Editing an antibody against a Lingula IAP repeat protein

Our target is baculoviral IAP repeat-containing protein 7-B-like from Lingula unguis, possibly just one domain of it. The site is a largely helical surface, where hydrophobic side chains lie among charged residues and neighboring loops.

The target sequence: MRVEDFAVDALFAGPAYPQFTDICNRRATFGTWPLFLPELPDKLQAAGFFYTGFCDYVTCFYCGGQLRNWEDEGGSLTNVAWLEHARWVPRCPFLIAEKGQQFIDMVQSIYPPK

The starting binder, an antibody Fv: VH: QVQLVQSGAEVKKPGASVKVSCKASGYTFTHYDISWVRQAPGQGLEWMGVIDSGGGTNYAQKLQGRVTMTTDTSTSTAYMELRSLRSDDTAVYYCARDNYIPLDVWGQGTTVTVSS VL: DIQMTQSPSSLSASVGDRVTITCRASEDVRKLLSWYQQKPGKAPKLLIYAIDRLQTGVPSRFSGSGSGTDFTLTISSLQPEDFATYYCQQNFNRVTFGQGTKLEIK

Every structure and binding effect here is computed, and nothing has been measured. H: and L: mark the antibody's heavy and light chains, each numbered sequentially, and target residues have no prefix. Each variant is built on and compared with the incumbent, the best design so far.

We begin with H:H31→Q + H:D33→T + H:N58→Q + L:K31→M. In CDR-H1, H:H31 hydrogen-bonds to the A97 backbone and rests against K99 and G100. L:K31 touches I110, and the other two lack steady contacts. Predicted binding is much weaker, and no reliable pose emerges. Losing the histidine's fit may matter, but these edits cannot be separated.

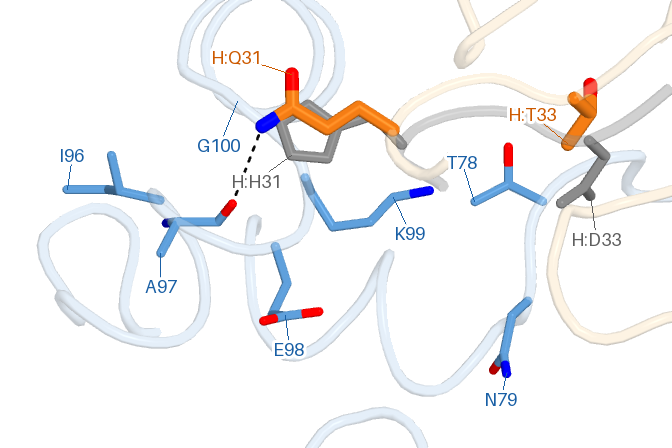
H:H31→Q and H:D33→T near N79, A97 and K99, with old side chains gray, new ones orange and target residues blue. Only one of the repeated predictions is pictured each time, with dashes for its possible hydrogen bonds; the text counts only contacts that most of the models share.

H:T30→N changes a CDR-H1 threonine that only grazes E98. The edit is predicted to be neutral and is not kept. Asparagine grazes E98 too, while H:P102 loses contact with M106. At this edge, either small polar residue seems adequate.

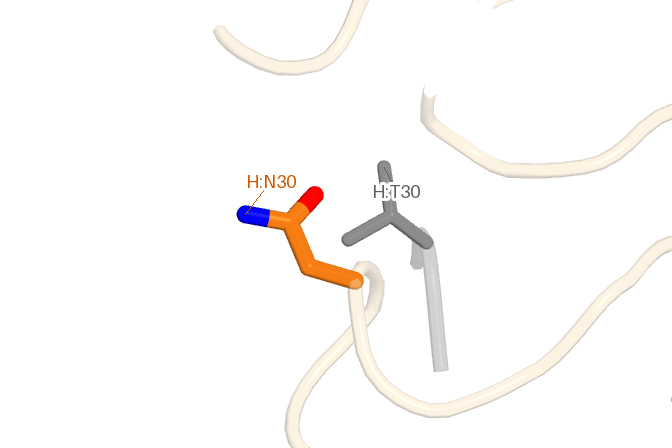
H:T30→N, with no target residue close enough to draw.

H:H31→L + H:D33→Y replaces the histidine bonded to A97 and an aspartate with no steady partner. This is a far poorer predicted binder, with no dependable placement. Leucine's side chain cannot make that hydrogen bond, though the bulky tyrosine could also be responsible.

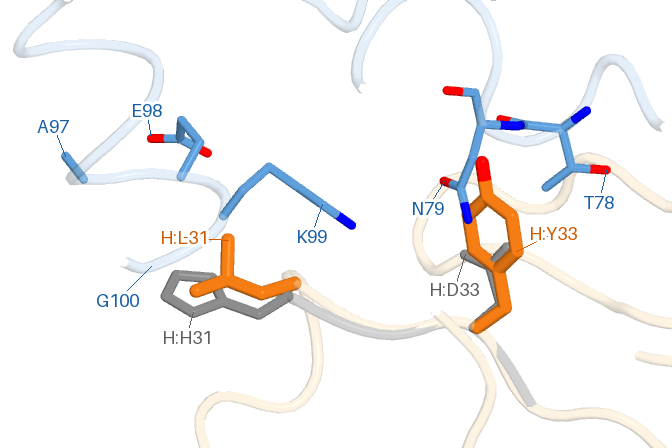
H:H31→L and H:D33→Y, laid onto the incumbent's pose near N79, A97 and K99.

Next is H:D52→G + H:I101→A. The CDR-H2 aspartate has no regular contact, whereas H:I101 in CDR-H3 lies against M106 and I110. The pair is computed to be unfavorable, and its pose is uncertain. Alanine probably covers less of that hydrophobic patch, and glycine may loosen its own loop.

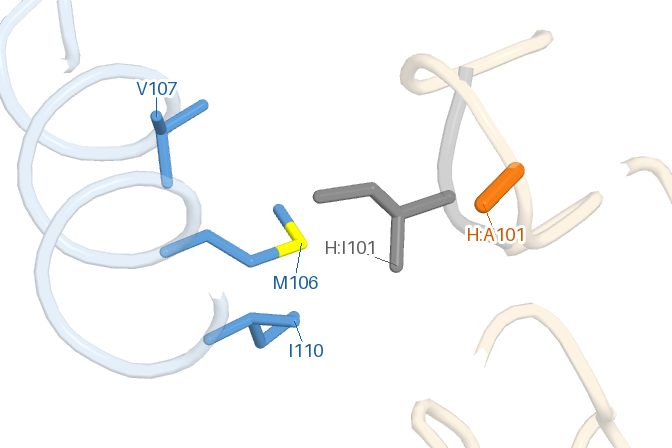
H:I101→A, laid onto the incumbent's pose beside M106, V107 and I110.

L:R30→D reverses a charge in CDR-L1, where arginine brushes E73 and Y111. Predicted binding is stronger, and this becomes the incumbent. Aspartate sits against Y111 and hydrogen-bonds to it. Elsewhere, L:K31 bonds to the I110 backbone, and H:Y100 gives up L83 while gaining packing and a hydrogen bond with K99. A short acceptor plausibly suits the Y111 hydroxyl better than a long cation does.

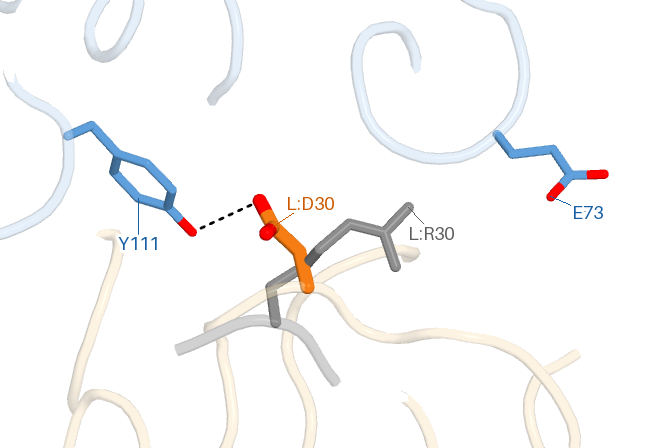
L:R30→D beside E73 and Y111.

Now consider L:L32→P + L:R94→L. The CDR-L1 leucine leans on Y111, and the CDR-L3 arginine just reaches L77. Together the edits are predicted to be beneficial, so both are kept. Proline meets G75, and backbone hydrogen bonds link L:L94 to T78, L:N91 to S76 and H:Y100 to N79. H:N58 also bonds to K43, although L:D30 loses its bond to Y111. The antibody may be settling more closely onto the target loop around T78, through either edit or both.

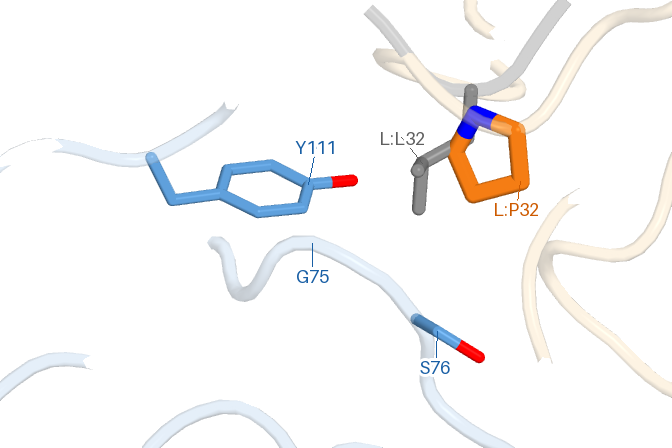
L:L32→P with G75, S76 and Y111.

H:Y100→E + L:R53→K alters both chains. The CDR-H3 tyrosine contacts N79, W82, K99 and F103, while the CDR-L2 arginine hydrogen-bonds to S109 and touches I110. The result is a poorer predicted binder. Glutamate forms a salt bridge with K99 but loses W82, lysine retains only I110, and the H:N58 bond to K43 disappears. A new charge pair apparently cannot repay these losses.

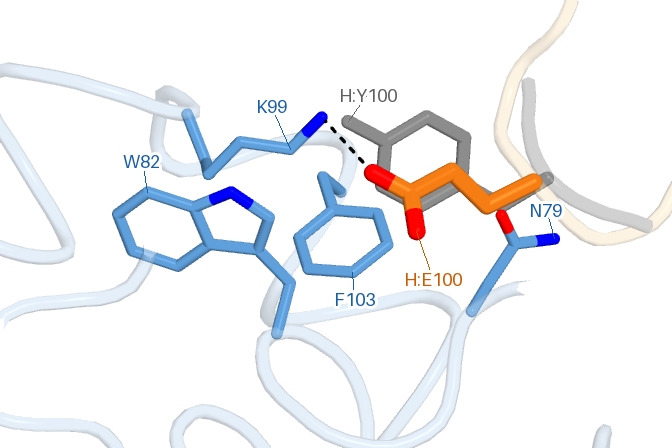
H:Y100→E among N79, W82, K99 and F103.

L:D28→Y + L:Y49→G changes a CDR-L1 aspartate without a steady partner and a framework tyrosine resting on I110. This is computed to be strongly unfavorable, and no convincing pose is found. Removing the ring may uncover I110 or undermine the adjacent loop, but neither edit is tested alone.

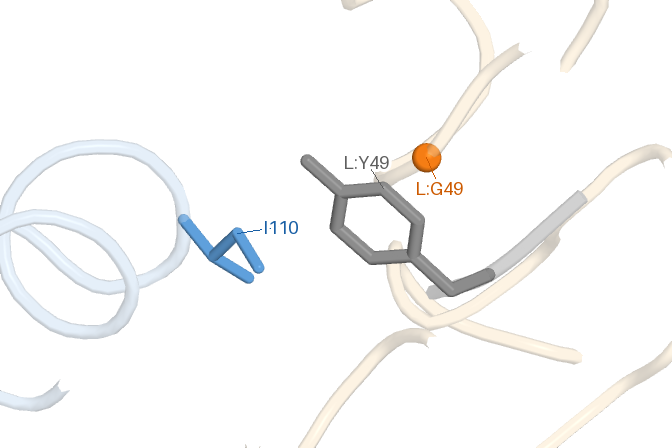
L:Y49→G next to I110.

We turn to H:N58→D + H:P102→K + L:R53→K + L:N91→H. H:N58 in CDR-H2 hydrogen-bonds to K43, L:R53 to S109, and the L:N91 backbone to S76, while H:P102 now has no steady contact. This variant is a better predicted binder, and all four edits carry forward. H:D58 forms a salt bridge with K43, H:K102 skims M106, L:K53 keeps I110 without the S109 bonds, and L:H91 lies against T78.

Around them, H:Y100 regains L83 but loses its backbone bond to N79, L:D30 recovers its bond to Y111, and L:P32 and L:Y49 release G75 and I110, respectively. Pairing an acid with K43 is an attractive explanation, though the credit belongs to the set.

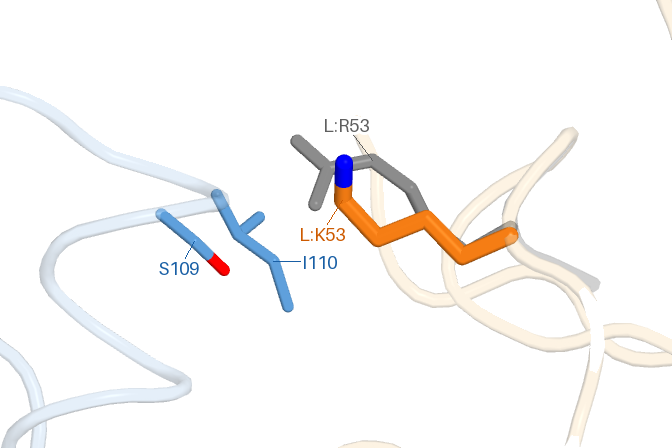
L:R53→K beside S109 and I110.

Take H:H31→F + H:D58→V + H:Y100→L + L:A50→E. The histidine bonds to A97 and K99, the aspartate pairs with K43, the tyrosine nestles among W82, L83 and F103, and the CDR-L2 alanine touches I110. Predicted binding is far weaker, with no trustworthy pose. Several polar links are removed while a charge is placed by hydrophobic I110, and any of these changes could contribute.

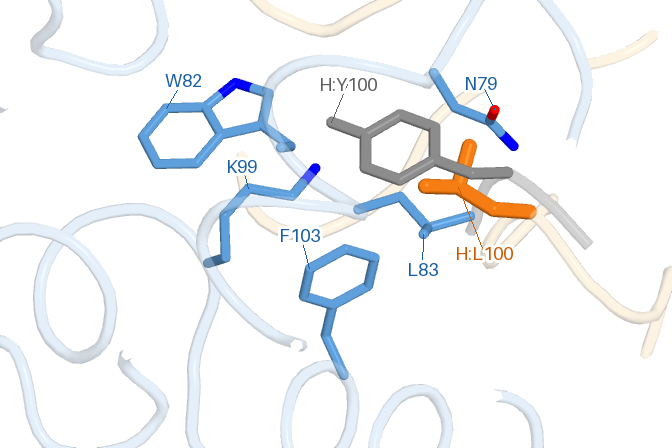
H:Y100→L with N79, W82, L83, K99 and F103.

H:G54→S adds a small side chain at a CDR-H2 position with no lasting target contact. Predicted binding is essentially unchanged, and the incumbent stays. Serine finds no partner either, which probably explains the indifference.

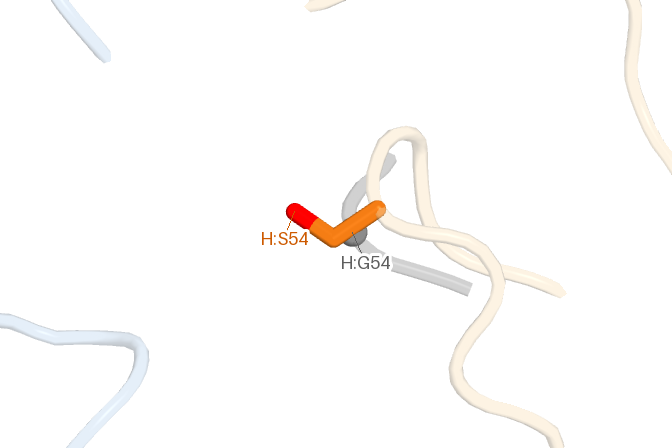
H:G54→S, with no target residue near enough to show.

L:D30→L replaces the aspartate bonded to Y111 with a nonpolar residue of similar shape. The edit is predicted to be strongly deleterious. Leucine makes no steady contact. Together with the earlier arginine comparison, this suggests that the position needs a hydrogen-bond acceptor, perhaps a negatively charged one.

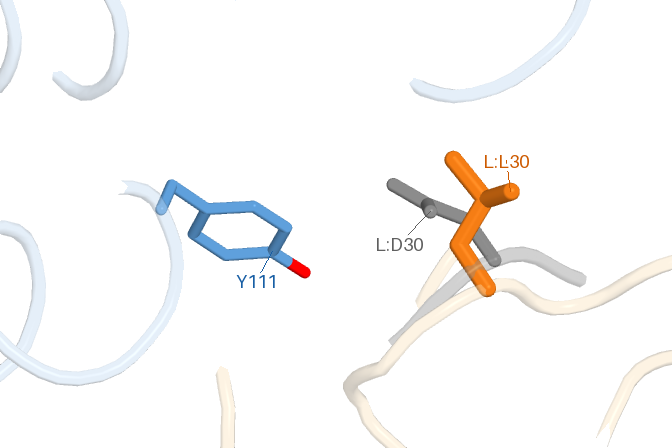
L:D30→L beside Y111.

Next comes H:Y100→F + H:I101→G + L:Y49→W + L:F92→A. H:Y100 bonds to K99 amid its packing partners, and H:I101 covers M106 and I110. L:Y49 brushes M106, and L:F92 brushes E73, S76 and T78. The combination is computed to be highly unfavorable. The pose shifts: H:F100 meets L83, M106 and Y111, H:G101 has no steady partner, L:W49 lies on M106 and S109, and L:A92 grazes L77 and Y111. H:D33 gains a bond to N79, but the bonds from H:H31 to K99 and L:D30 to Y111 vanish, and H:D58 approaches the like-charged E39. The original CDR-H3 pair may help hold the whole interface in register.

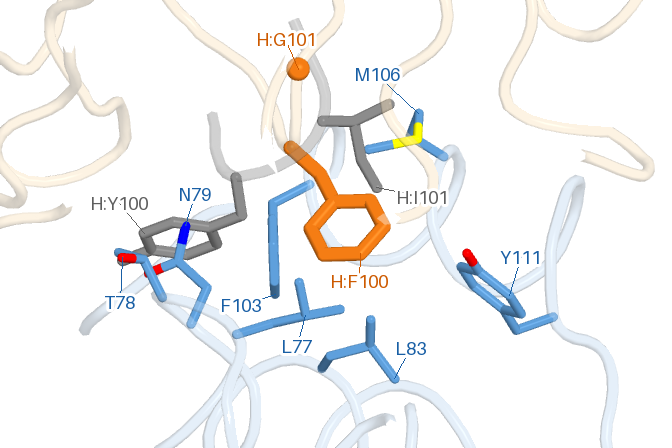
H:Y100→F and H:I101→G near N79, L83, F103, M106 and Y111.

H:D52→Y + L:P32→L enlarges an unengaged aspartate and restores leucine where proline lightly touches Y111. The pair is predicted to be neutral and is not adopted. Tyrosine reaches K43, and leucine skims L83 and Y111. Packing around M106 and Y111 is redistributed, and H:Y100 loses its bond to K99, so gains may offset losses. Proline appears dispensable here, at least alongside H:Y52.

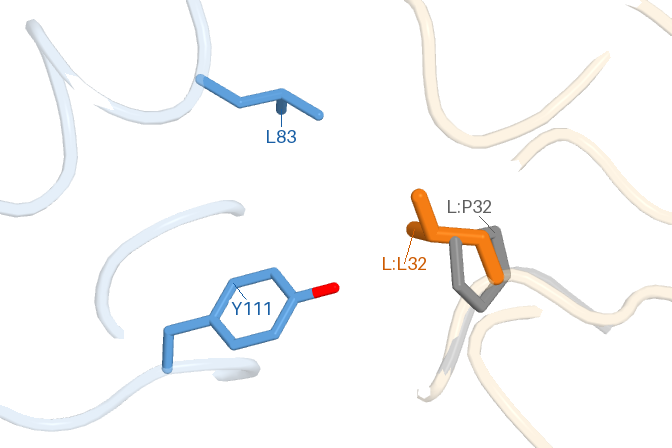
L:P32→L with L83 and Y111.

H:Y100→N changes only the tyrosine that contacts N79, W82, L83, K99 and F103. Predicted binding is weaker. Asparagine hydrogen-bonds to N79 and K99 and still touches F103, but loses W82 and L83. As with glutamate, polar links seem unable to replace the ring's broad packing.

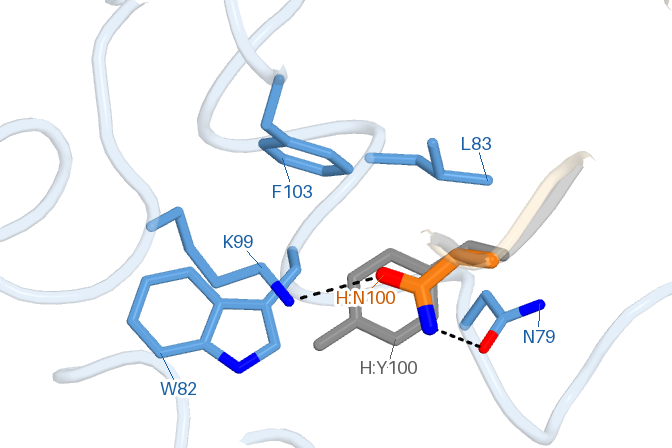
H:Y100→N among N79, W82, L83, K99 and F103.

The best design overall therefore carries H:N58→D + H:P102→K + L:R30→D + L:L32→P + L:R53→K + L:N91→H + L:R94→L. It is a far better predicted binder than the start, with moderate confidence in its modelled interface.

Its sequence: VH: QVQLVQSGAEVKKPGASVKVSCKASGYTFTHYDISWVRQAPGQGLEWMGVIDSGGGTDYAQKLQGRVTMTTDTSTSTAYMELRSLRSDDTAVYYCARDNYIKLDVWGQGTTVTVSS VL: DIQMTQSPSSLSASVGDRVTITCRASEDVDKPLSWYQQKPGKAPKLLIYAIDKLQTGVPSRFSGSGSGTDFTLTISSLQPEDFATYYCQQHFNLVTFGQGTKLEIK

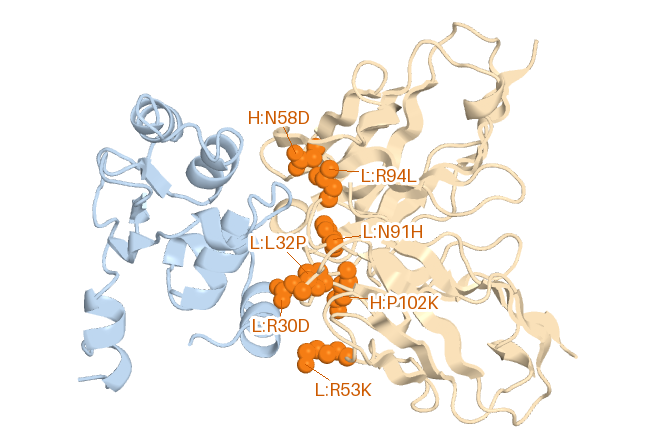
The whole final complex, with the target pale blue, the binder pale orange and side chains that differ from the start as orange spheres.

So what does this target want? The predictions favor a CDR-H3 with tyrosine at H:100, spanning W82, L83 and F103 while reaching K99, and a substantial hydrophobic residue like H:I101 over M106 and I110. They also favor aspartate at L:30, facing Y111. Single edits support H:Y100 and L:D30 directly.

The other preferences, like that for H:I101, come from combined edits and are less certain: histidine at H:31 by the A97 backbone, an acid at H:58 opposite K43, a small nonpolar residue at L:50 against I110, and a CDR-L3 that meets T78 through L:H91 and the L:L94 backbone. The predictions argue against trading the central ring for a smaller polar side chain, putting nonpolar residues in place of these polar anchors, and cutting interface side chains down to glycine or alanine.